Substitutions in a minibinder against an Actinomycetota glutathione S-transferase domain protein

The most distinctive residue of this site is a tyrosine at the end of a helix, with a broad aromatic ring and a polar tip. It belongs to the target, a glutathione S-transferase domain protein from Actinomycetota, against which a 68-residue minibinder was varied. All structures and binding outcomes described here were computed predictions, not measurements.

Target sequence: MTIYHIASRTDWTDALTTGAYHVSTRGRTVEQEGFIHASTAPQVAGVANAYYADAEDLVLLVIDPERLTAPLRYDAVPGADEPFPHIYGPLNADAVTGTAELRRDADGRYVFEG

Starting binder: MVDFEKLTDEEILALARKYGASPDLVYAVKRYRKQGMPAEEAERELREYAERYGPSGRRFVEALFRRR

The predicted pose of the binder on its target:
Amino acid sequence: MTIYHIASRTDWTDALTTGAYHVSTRGRTVEQEGFIHASTAPQVAGVANAYYADAEDLVLLVIDPERLTAPLRYDAVPGADEPFPHIYGPLNADAVTGTAELRRDADGRYVFEG
Amino acid sequence: MVDFEKLTDEEILALARKYGASPDLVYAVKRYRKQGMPAEEAERELREYAERYGPSGRRFVEALFRRR
Repeated sequence: MTIYHIASRTDWTDALTTGAYHVSTRGRTVEQEGFIHASTAPQVAGVANAYYADAEDLVLLVIDPERLTAPLRYDAVPGADEPFPHIYGPLNADAVTGTAELRRDADGRYVFEG
Repeated sequence: MVDFEKLTDEEILALARKYGASPDLVYAVKRYRKQGMPAEEAERELREYAERYGPSGRRFVEALFRRR
């Protein structure tokens, strides 16, 4: 199933030149965190609003998990209804099949329908 | 200073940015608050979970409950 990563456009642009994306979250690398945080389609808006509400210039990376070179696990998160996908290593750029825009509604909240 | 129960979403995010807290921790905090979990119980659960994320996680949780 397709998974998603919320990225800064700058970090994604840099990854296209090197072939690998190393950012787990705002200001933390995969080496520091141990994995890259990702989301299933129903989880995207919640993460965007919970963690990225004050961010600008975001892009949603659309990831084919069958193309990942790093291990993918679905890990439980306290309080969450469903486990979250975590990528245990750098994200190879050729696993990203496309990008999408994270739109804000009239109230400024991020929305995503998949 | 604000009680855990009265923290706004904006205040939680600001603390998360200040200490470099993981999205997983931020998500857990917001879910526990939405569920109405008592602050003492939430602190205990979040401190245990935050150990997975080292000092940044610990400091974030300490800041959330500082006014106990």

That tyrosine is target Tyr51, which shares its helix with Gly46, Val47 and Ala50. The site also includes loop residues such as Arg26, His37 and the stretch from Ala76 to Asp81, along with strand residues Phe84 and His86. The starting binder could not be placed reliably on the target. Each variant was compared with the parent sequence, meaning the best design up to that point.

1. Ala21Met lengthened a side chain in the binder loop between helices 1 and 2. Without a dependable pose, the alanine had no assignable contacts. Carrying Ala21Met, the binder was predicted to be about unchanged in binding relative to the parent sequence. Its placement remained uncertain, so there was no sign that the larger hydrophobic group had found a partner. Ala21 was retained.

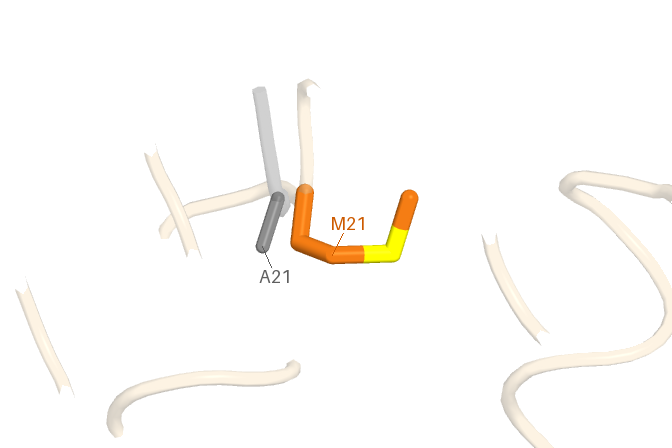
Ala21Met is shown with the old side chain in gray and the new one in orange; target residues, blue in these close-ups, are too distant to appear here. Here and below, any dashes link polar atoms that lie close in one sampled model; the text counts only contacts that most of the models share.

2. Asp24Trp/Arg31Lys altered binder helix 2, replacing a small acid with a bulky aromatic and one basic residue with another. Neither original residue had contacts that could be trusted. With this pair, the prediction was that the binder might well bind less avidly than the parent sequence. It still lacked a settled pose, so contacts could not explain the decline, and neither substitution could be blamed separately. Both were dropped.

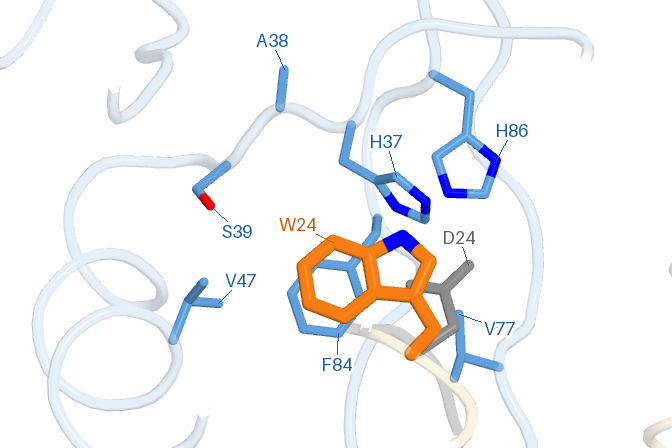
Asp24Trp is shown with nearby target residues, including His37, Val47, Val77, Phe84 and His86.

3. Arg17His exchanged a long, positively charged side chain on binder helix 1, whose contacts were likewise unresolved, for a compact imidazole. Judged against the parent sequence, it conferred improved predicted binding. The binder now took up a defined position, with His17 hydrogen bonding to target Arg26 and resting against it. A plausible reason was that an arginine would tend to repel Arg26, whereas a neutral histidine can accept a hydrogen bond from it. This variant became the parent sequence.

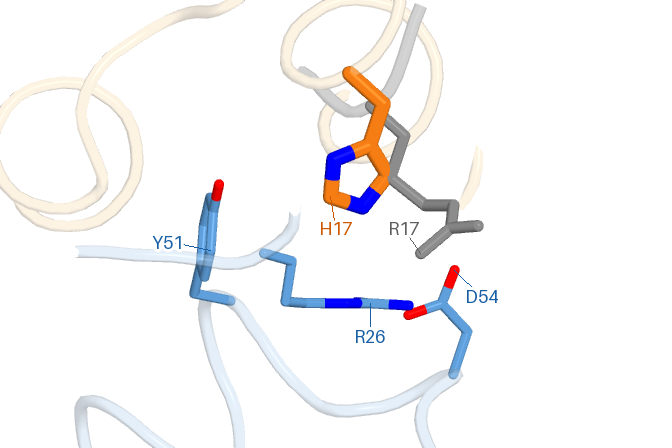
Arg17His is shown with target Arg26, Tyr51 and Asp54.

4. Here Val26Arg/Ala28Tyr was examined. On binder helix 2, Val26 had lain against target Tyr51, and Ala28 against target Pro78. Predicted binding was greatly diminished by the pair, and the binder could no longer be positioned with confidence. Both substitutions put large side chains where small nonpolar ones had met target rings, so crowding was a likely cause, perhaps compounded by burying the arginine's charge. Their separate effects were unknown, and neither was kept.

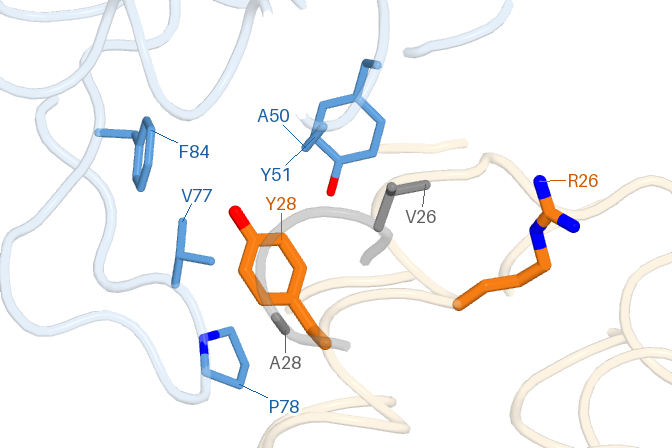
Val26Arg/Ala28Tyr is shown with target Ala50, Tyr51, Val77, Pro78 and Phe84.

5. Asp24Ser removed a carboxylate from binder helix 2. The aspartate had hydrogen bonded to target His86 and nestled against His37 and Val77. Carrying Asp24Ser, the binder was impaired in modelled binding relative to the parent sequence. No reliable pose remained. In this background, the shorter, uncharged serine may have been unable to replace the polar link to His86, and the aspartate stayed.

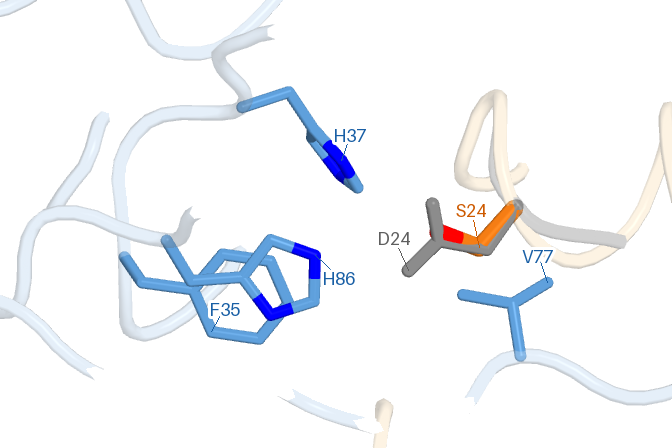
Asp24Ser is shown with target Phe35, His37, Val77 and His86.

6. Tyr49Met replaced a ring on binder helix 3 that had leaned on target Pro78. With Tyr49Met, the binder was expected to bind less avidly than the parent sequence. Its position became too uncertain to assign contacts to the methionine. Aromatic faces pair well with proline rings, and a flexible thioether chain probably made a poorer partner. Tyr49 was kept.

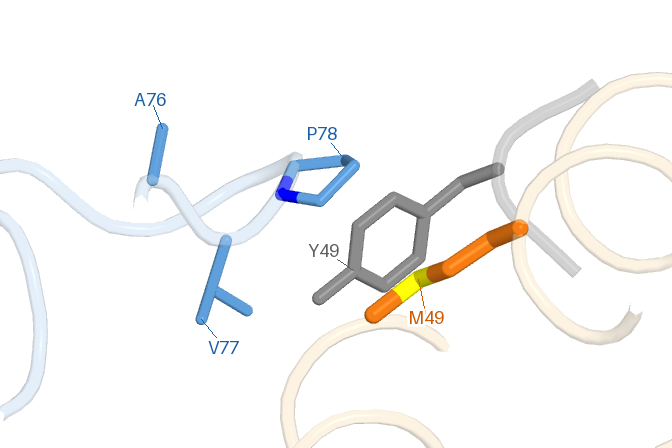
Tyr49Met is shown with target Ala76, Val77 and Pro78.

7. Leu13Ile moved a branch point in a binder helix 1 side chain that had touched target Tyr51 and Asp54. Judged against the parent sequence, it conferred diminished binding in the prediction, and the defined pose was lost. The two residues are isomers, so shape was a likelier cause than size. Isoleucine branches next to the backbone, which suits a helix less well and may have spoiled the fit against Tyr51. The leucine remained.

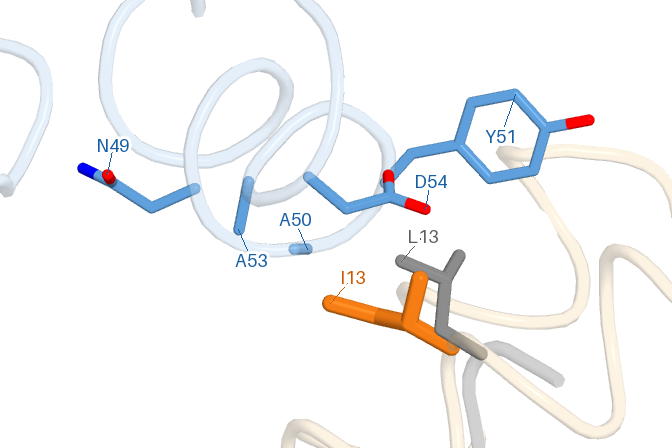
Leu13Ile is shown with target Asn49, Ala50, Tyr51, Ala53 and Asp54.

8. Here Phe4Tyr was examined, adding a hydroxyl in the loop near the binder's N terminus, where the phenylalanine had made no consistent contact with the target. Computed binding was greatly enhanced by it. Tyr4 made no lasting contact either, although binder Tyr49 now also reached target Val77. An indirect effect on the binder's fold or orientation was possible, but the contacts did not account for so large a gain. Phe4Tyr joined Arg17His in the parent sequence.

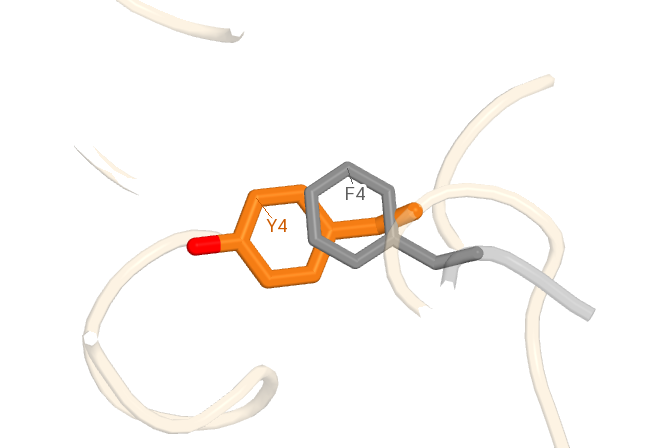
Phe4Tyr is shown, with no target residue near enough to be drawn.

9. Gln35Glu turned an amide on binder helix 2 into an acid. The glutamine had hydrogen bonded to the backbone of target Gly79. Carrying Gln35Glu, the binder was predicted to be impaired in binding compared with the parent sequence. Glu35 had no persistent partner on the target. The glutamine had probably donated its hydrogen bond to a backbone carbonyl, which a charged carboxylate cannot do. The substitution was discarded.

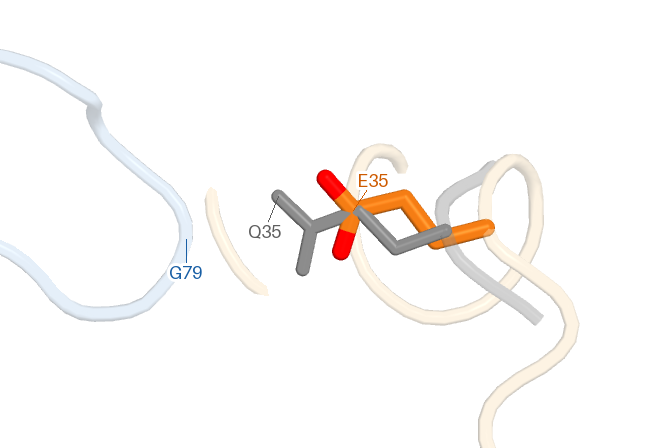
Gln35Glu is shown with target Gly79.

10. Asp24Ser was tried in the parent sequence that now contained Tyr4. There, binder Asp24 had hydrogen bonded to target His37 and His86 while lying against His37 and Val77. With Asp24Ser, the binder was predicted to bind far less avidly. The serine kept the bond to His37 and the contact with Val77 but lost His86. Elsewhere, binder Gln35 let go of target Gly79, while binder Arg52 gained a salt bridge to target Asp75 and a hydrogen bond to target Tyr88. This suggested a shifted binder whose new polar contacts did not make up for its losses. The parent sequence stood.

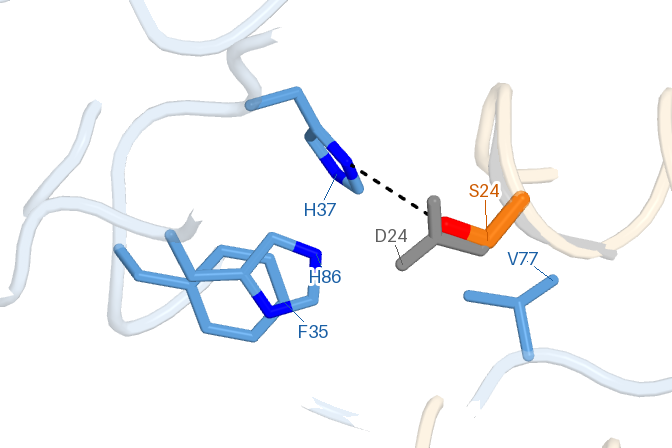
Asp24Ser is shown among target Phe35, His37, Val77 and His86.

11. Asp9Glu added a methylene to an acidic residue at the start of binder helix 1 that had not regularly touched the target. Judged against the parent sequence, it conferred weaker predicted binding. Glu9 did not engage the target either, so the contacts offered no explanation. A subtle effect on the helix itself was conceivable, and Asp9 was retained.

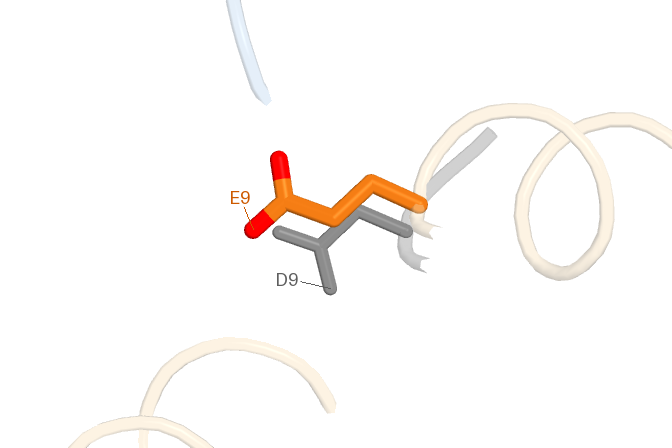
Asp9Glu is shown, with no target residue within drawing distance.

12. Here Asp24Arg/Tyr27Gln was examined, both on binder helix 2. Asp24 had bonded to target His37 and His86 and touched Val77, while Tyr27 had sat against target Gly46, Val47, Ala80 and Phe84. Modelled binding was sharply diminished by the pair, and no trustworthy pose emerged. Arginine may have been too long, or unsuitably charged, for the space beside the histidines, and glutamine offered little to a nonpolar patch. Either could have caused the drop, and neither was carried forward.

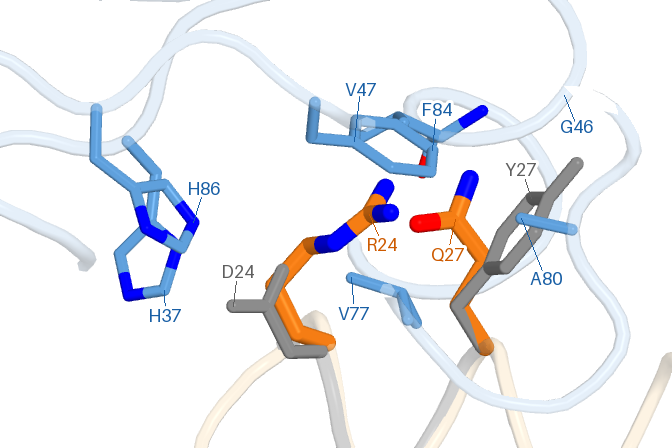
Asp24Arg/Tyr27Gln is laid onto the earlier design's pose, with target His37, Gly46, Val47, Val77, Ala80, Phe84 and His86.

13. Gly20Tyr added a ring to the loop after binder helix 1, where the glycine had only grazed target Arg28. Carrying Gly20Tyr, the binder was impaired in computed binding relative to the parent sequence. Tyr20 did settle against Arg28, but binder Gln35 lost its hydrogen bond to the backbone of target Gly79. Glycine permits backbone angles that other residues resist, so the tyrosine may have strained the turn and displaced helix 2. Gly20 stayed.

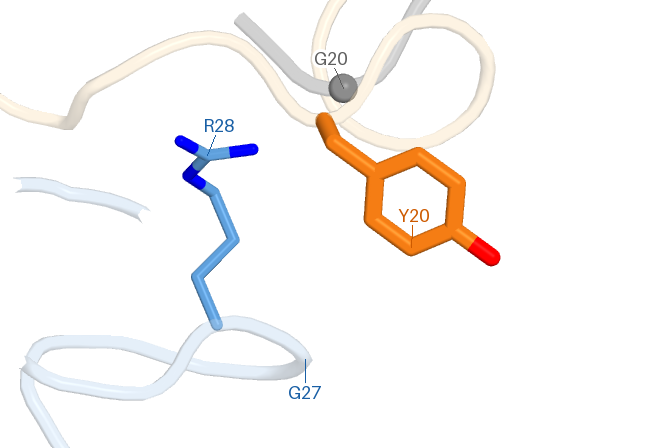
Gly20Tyr is shown with target Gly27 and Arg28.

14. Asp24Ser/Met37Lys combined the helix 2 serine with a lysine in the binder loop that follows. Asp24 had bonded to target His37 and His86 and touched Val77, whereas Met37 had no stable target contact. With this pair, the prediction was that the binder might well bind more avidly than the parent sequence. Ser24 kept only the contact with Val77, and Lys37 found no regular partner, so the contacts left the gain unexplained. Asp24Ser alone had fared much worse in the same parent sequence (variant 10), which pointed to Met37Lys as the helpful change, at least alongside serine. The lysine may have acted through loop conformation or overall charge. Both substitutions were carried forward.

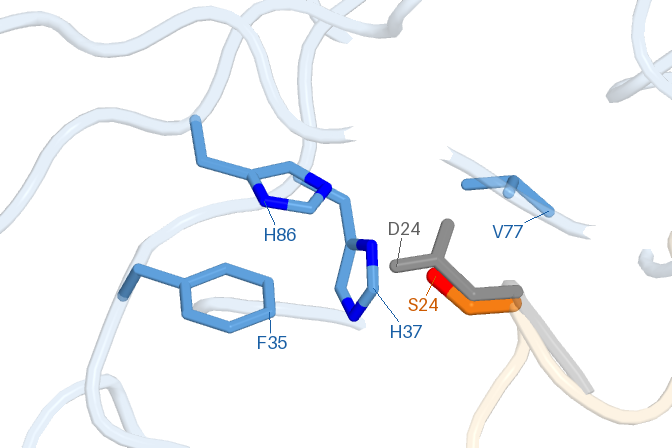
Asp24Ser is shown beside target Phe35, His37, Val77 and His86.

15. Tyr27Leu put a branched aliphatic side chain on binder helix 2, where the tyrosine had contacted target Gly46, Val47, Ala80 and Phe84. Judged against the parent sequence, it conferred greatly diminished predicted binding. The binder lost its defined placement. Hydrophobicity alone was apparently insufficient, and the length and flat face of tyrosine may have been needed to reach from the target helix across to Ala80 and Phe84. Tyr27 was retained.

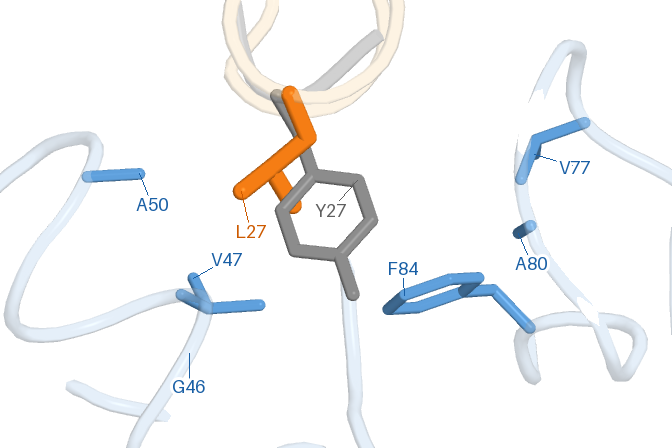
Tyr27Leu is shown with target Gly46, Val47, Ala50, Val77, Ala80 and Phe84.

16. Here Pro23Leu was examined, at the start of binder helix 2, where the proline had rested against target Thr25, His37 and Tyr51. Predicted binding was greatly enhanced by it. Leu23 preserved those contacts and also reached target Val47. Leucine projects farther from the backbone than a proline ring, so it probably filled nonpolar space that had been left open. The substitution was kept.

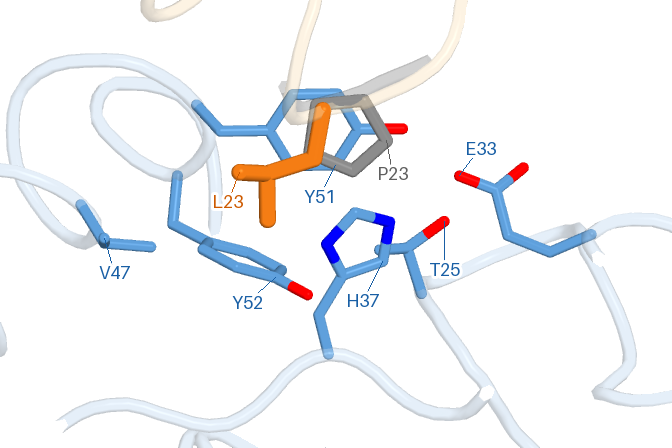
Pro23Leu is shown with target Thr25, Glu33, His37, Val47, Tyr51 and Tyr52.

The best design overall was variant 16, carrying Phe4Tyr/Arg17His/Pro23Leu/Asp24Ser/Met37Lys. It had a confidently modelled interface and was predicted to bind far better than the starting binder.

Final binder: MVDYEKLTDEEILALAHKYGASLSLVYAVKRYRKQGKPAEEAERELREYAERYGPSGRRFVEALFRRR

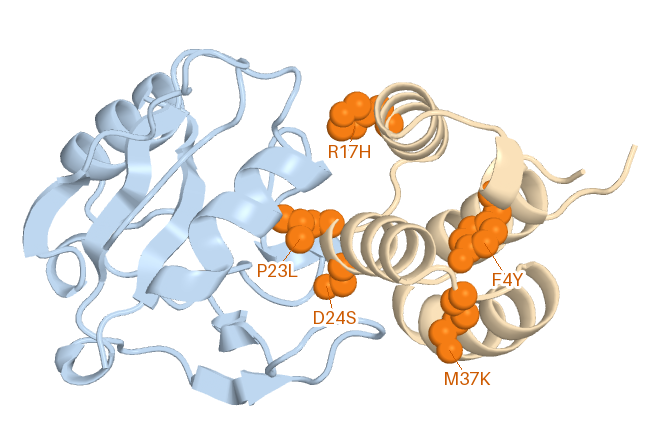
The whole final complex is shown with the target in pale blue, the binder in pale orange and the side chains that differ from the start as orange spheres.

For this target, the predictions favored a closely fitted nonpolar center carried mainly by binder helix 2. They preferred leucine at binder position 23, against target Val47 and Tyr51, and tyrosine at position 27, reaching from target Gly46 and Val47 to Ala80 and Phe84. Binder Leu13, His17 and Val26 also gathered around target Tyr51, while the small Ala28 and the rings of Tyr32 and Tyr49 met target Pro78.

Around that center, the predictions favored well-matched polar groups: histidine at binder position 17, which in the final model bonded to target Arg26 and Asp54, and an amide at position 35 for the backbone of target Gly79. That model also linked binder Ser22 to target Glu33, binder Lys30 to the backbone of target Ala50, and binder Arg31 to target Gly79 and Asp81, though none of these was tested alone. Away from the interface, binder Tyr4 was favored, as was Lys37 alongside Ser24.

The predictions disfavored leucine at binder position 27, methionine at 49, isoleucine at 13, glutamate at 9 or 35, and a ring in place of Gly20. Large residues at 24, 26 and 28 also looked unpromising, although they were only tried in pairs of substitutions. Position 24 appeared best served by a small polar side chain, with serine favored over aspartate only when Met37Lys came with it.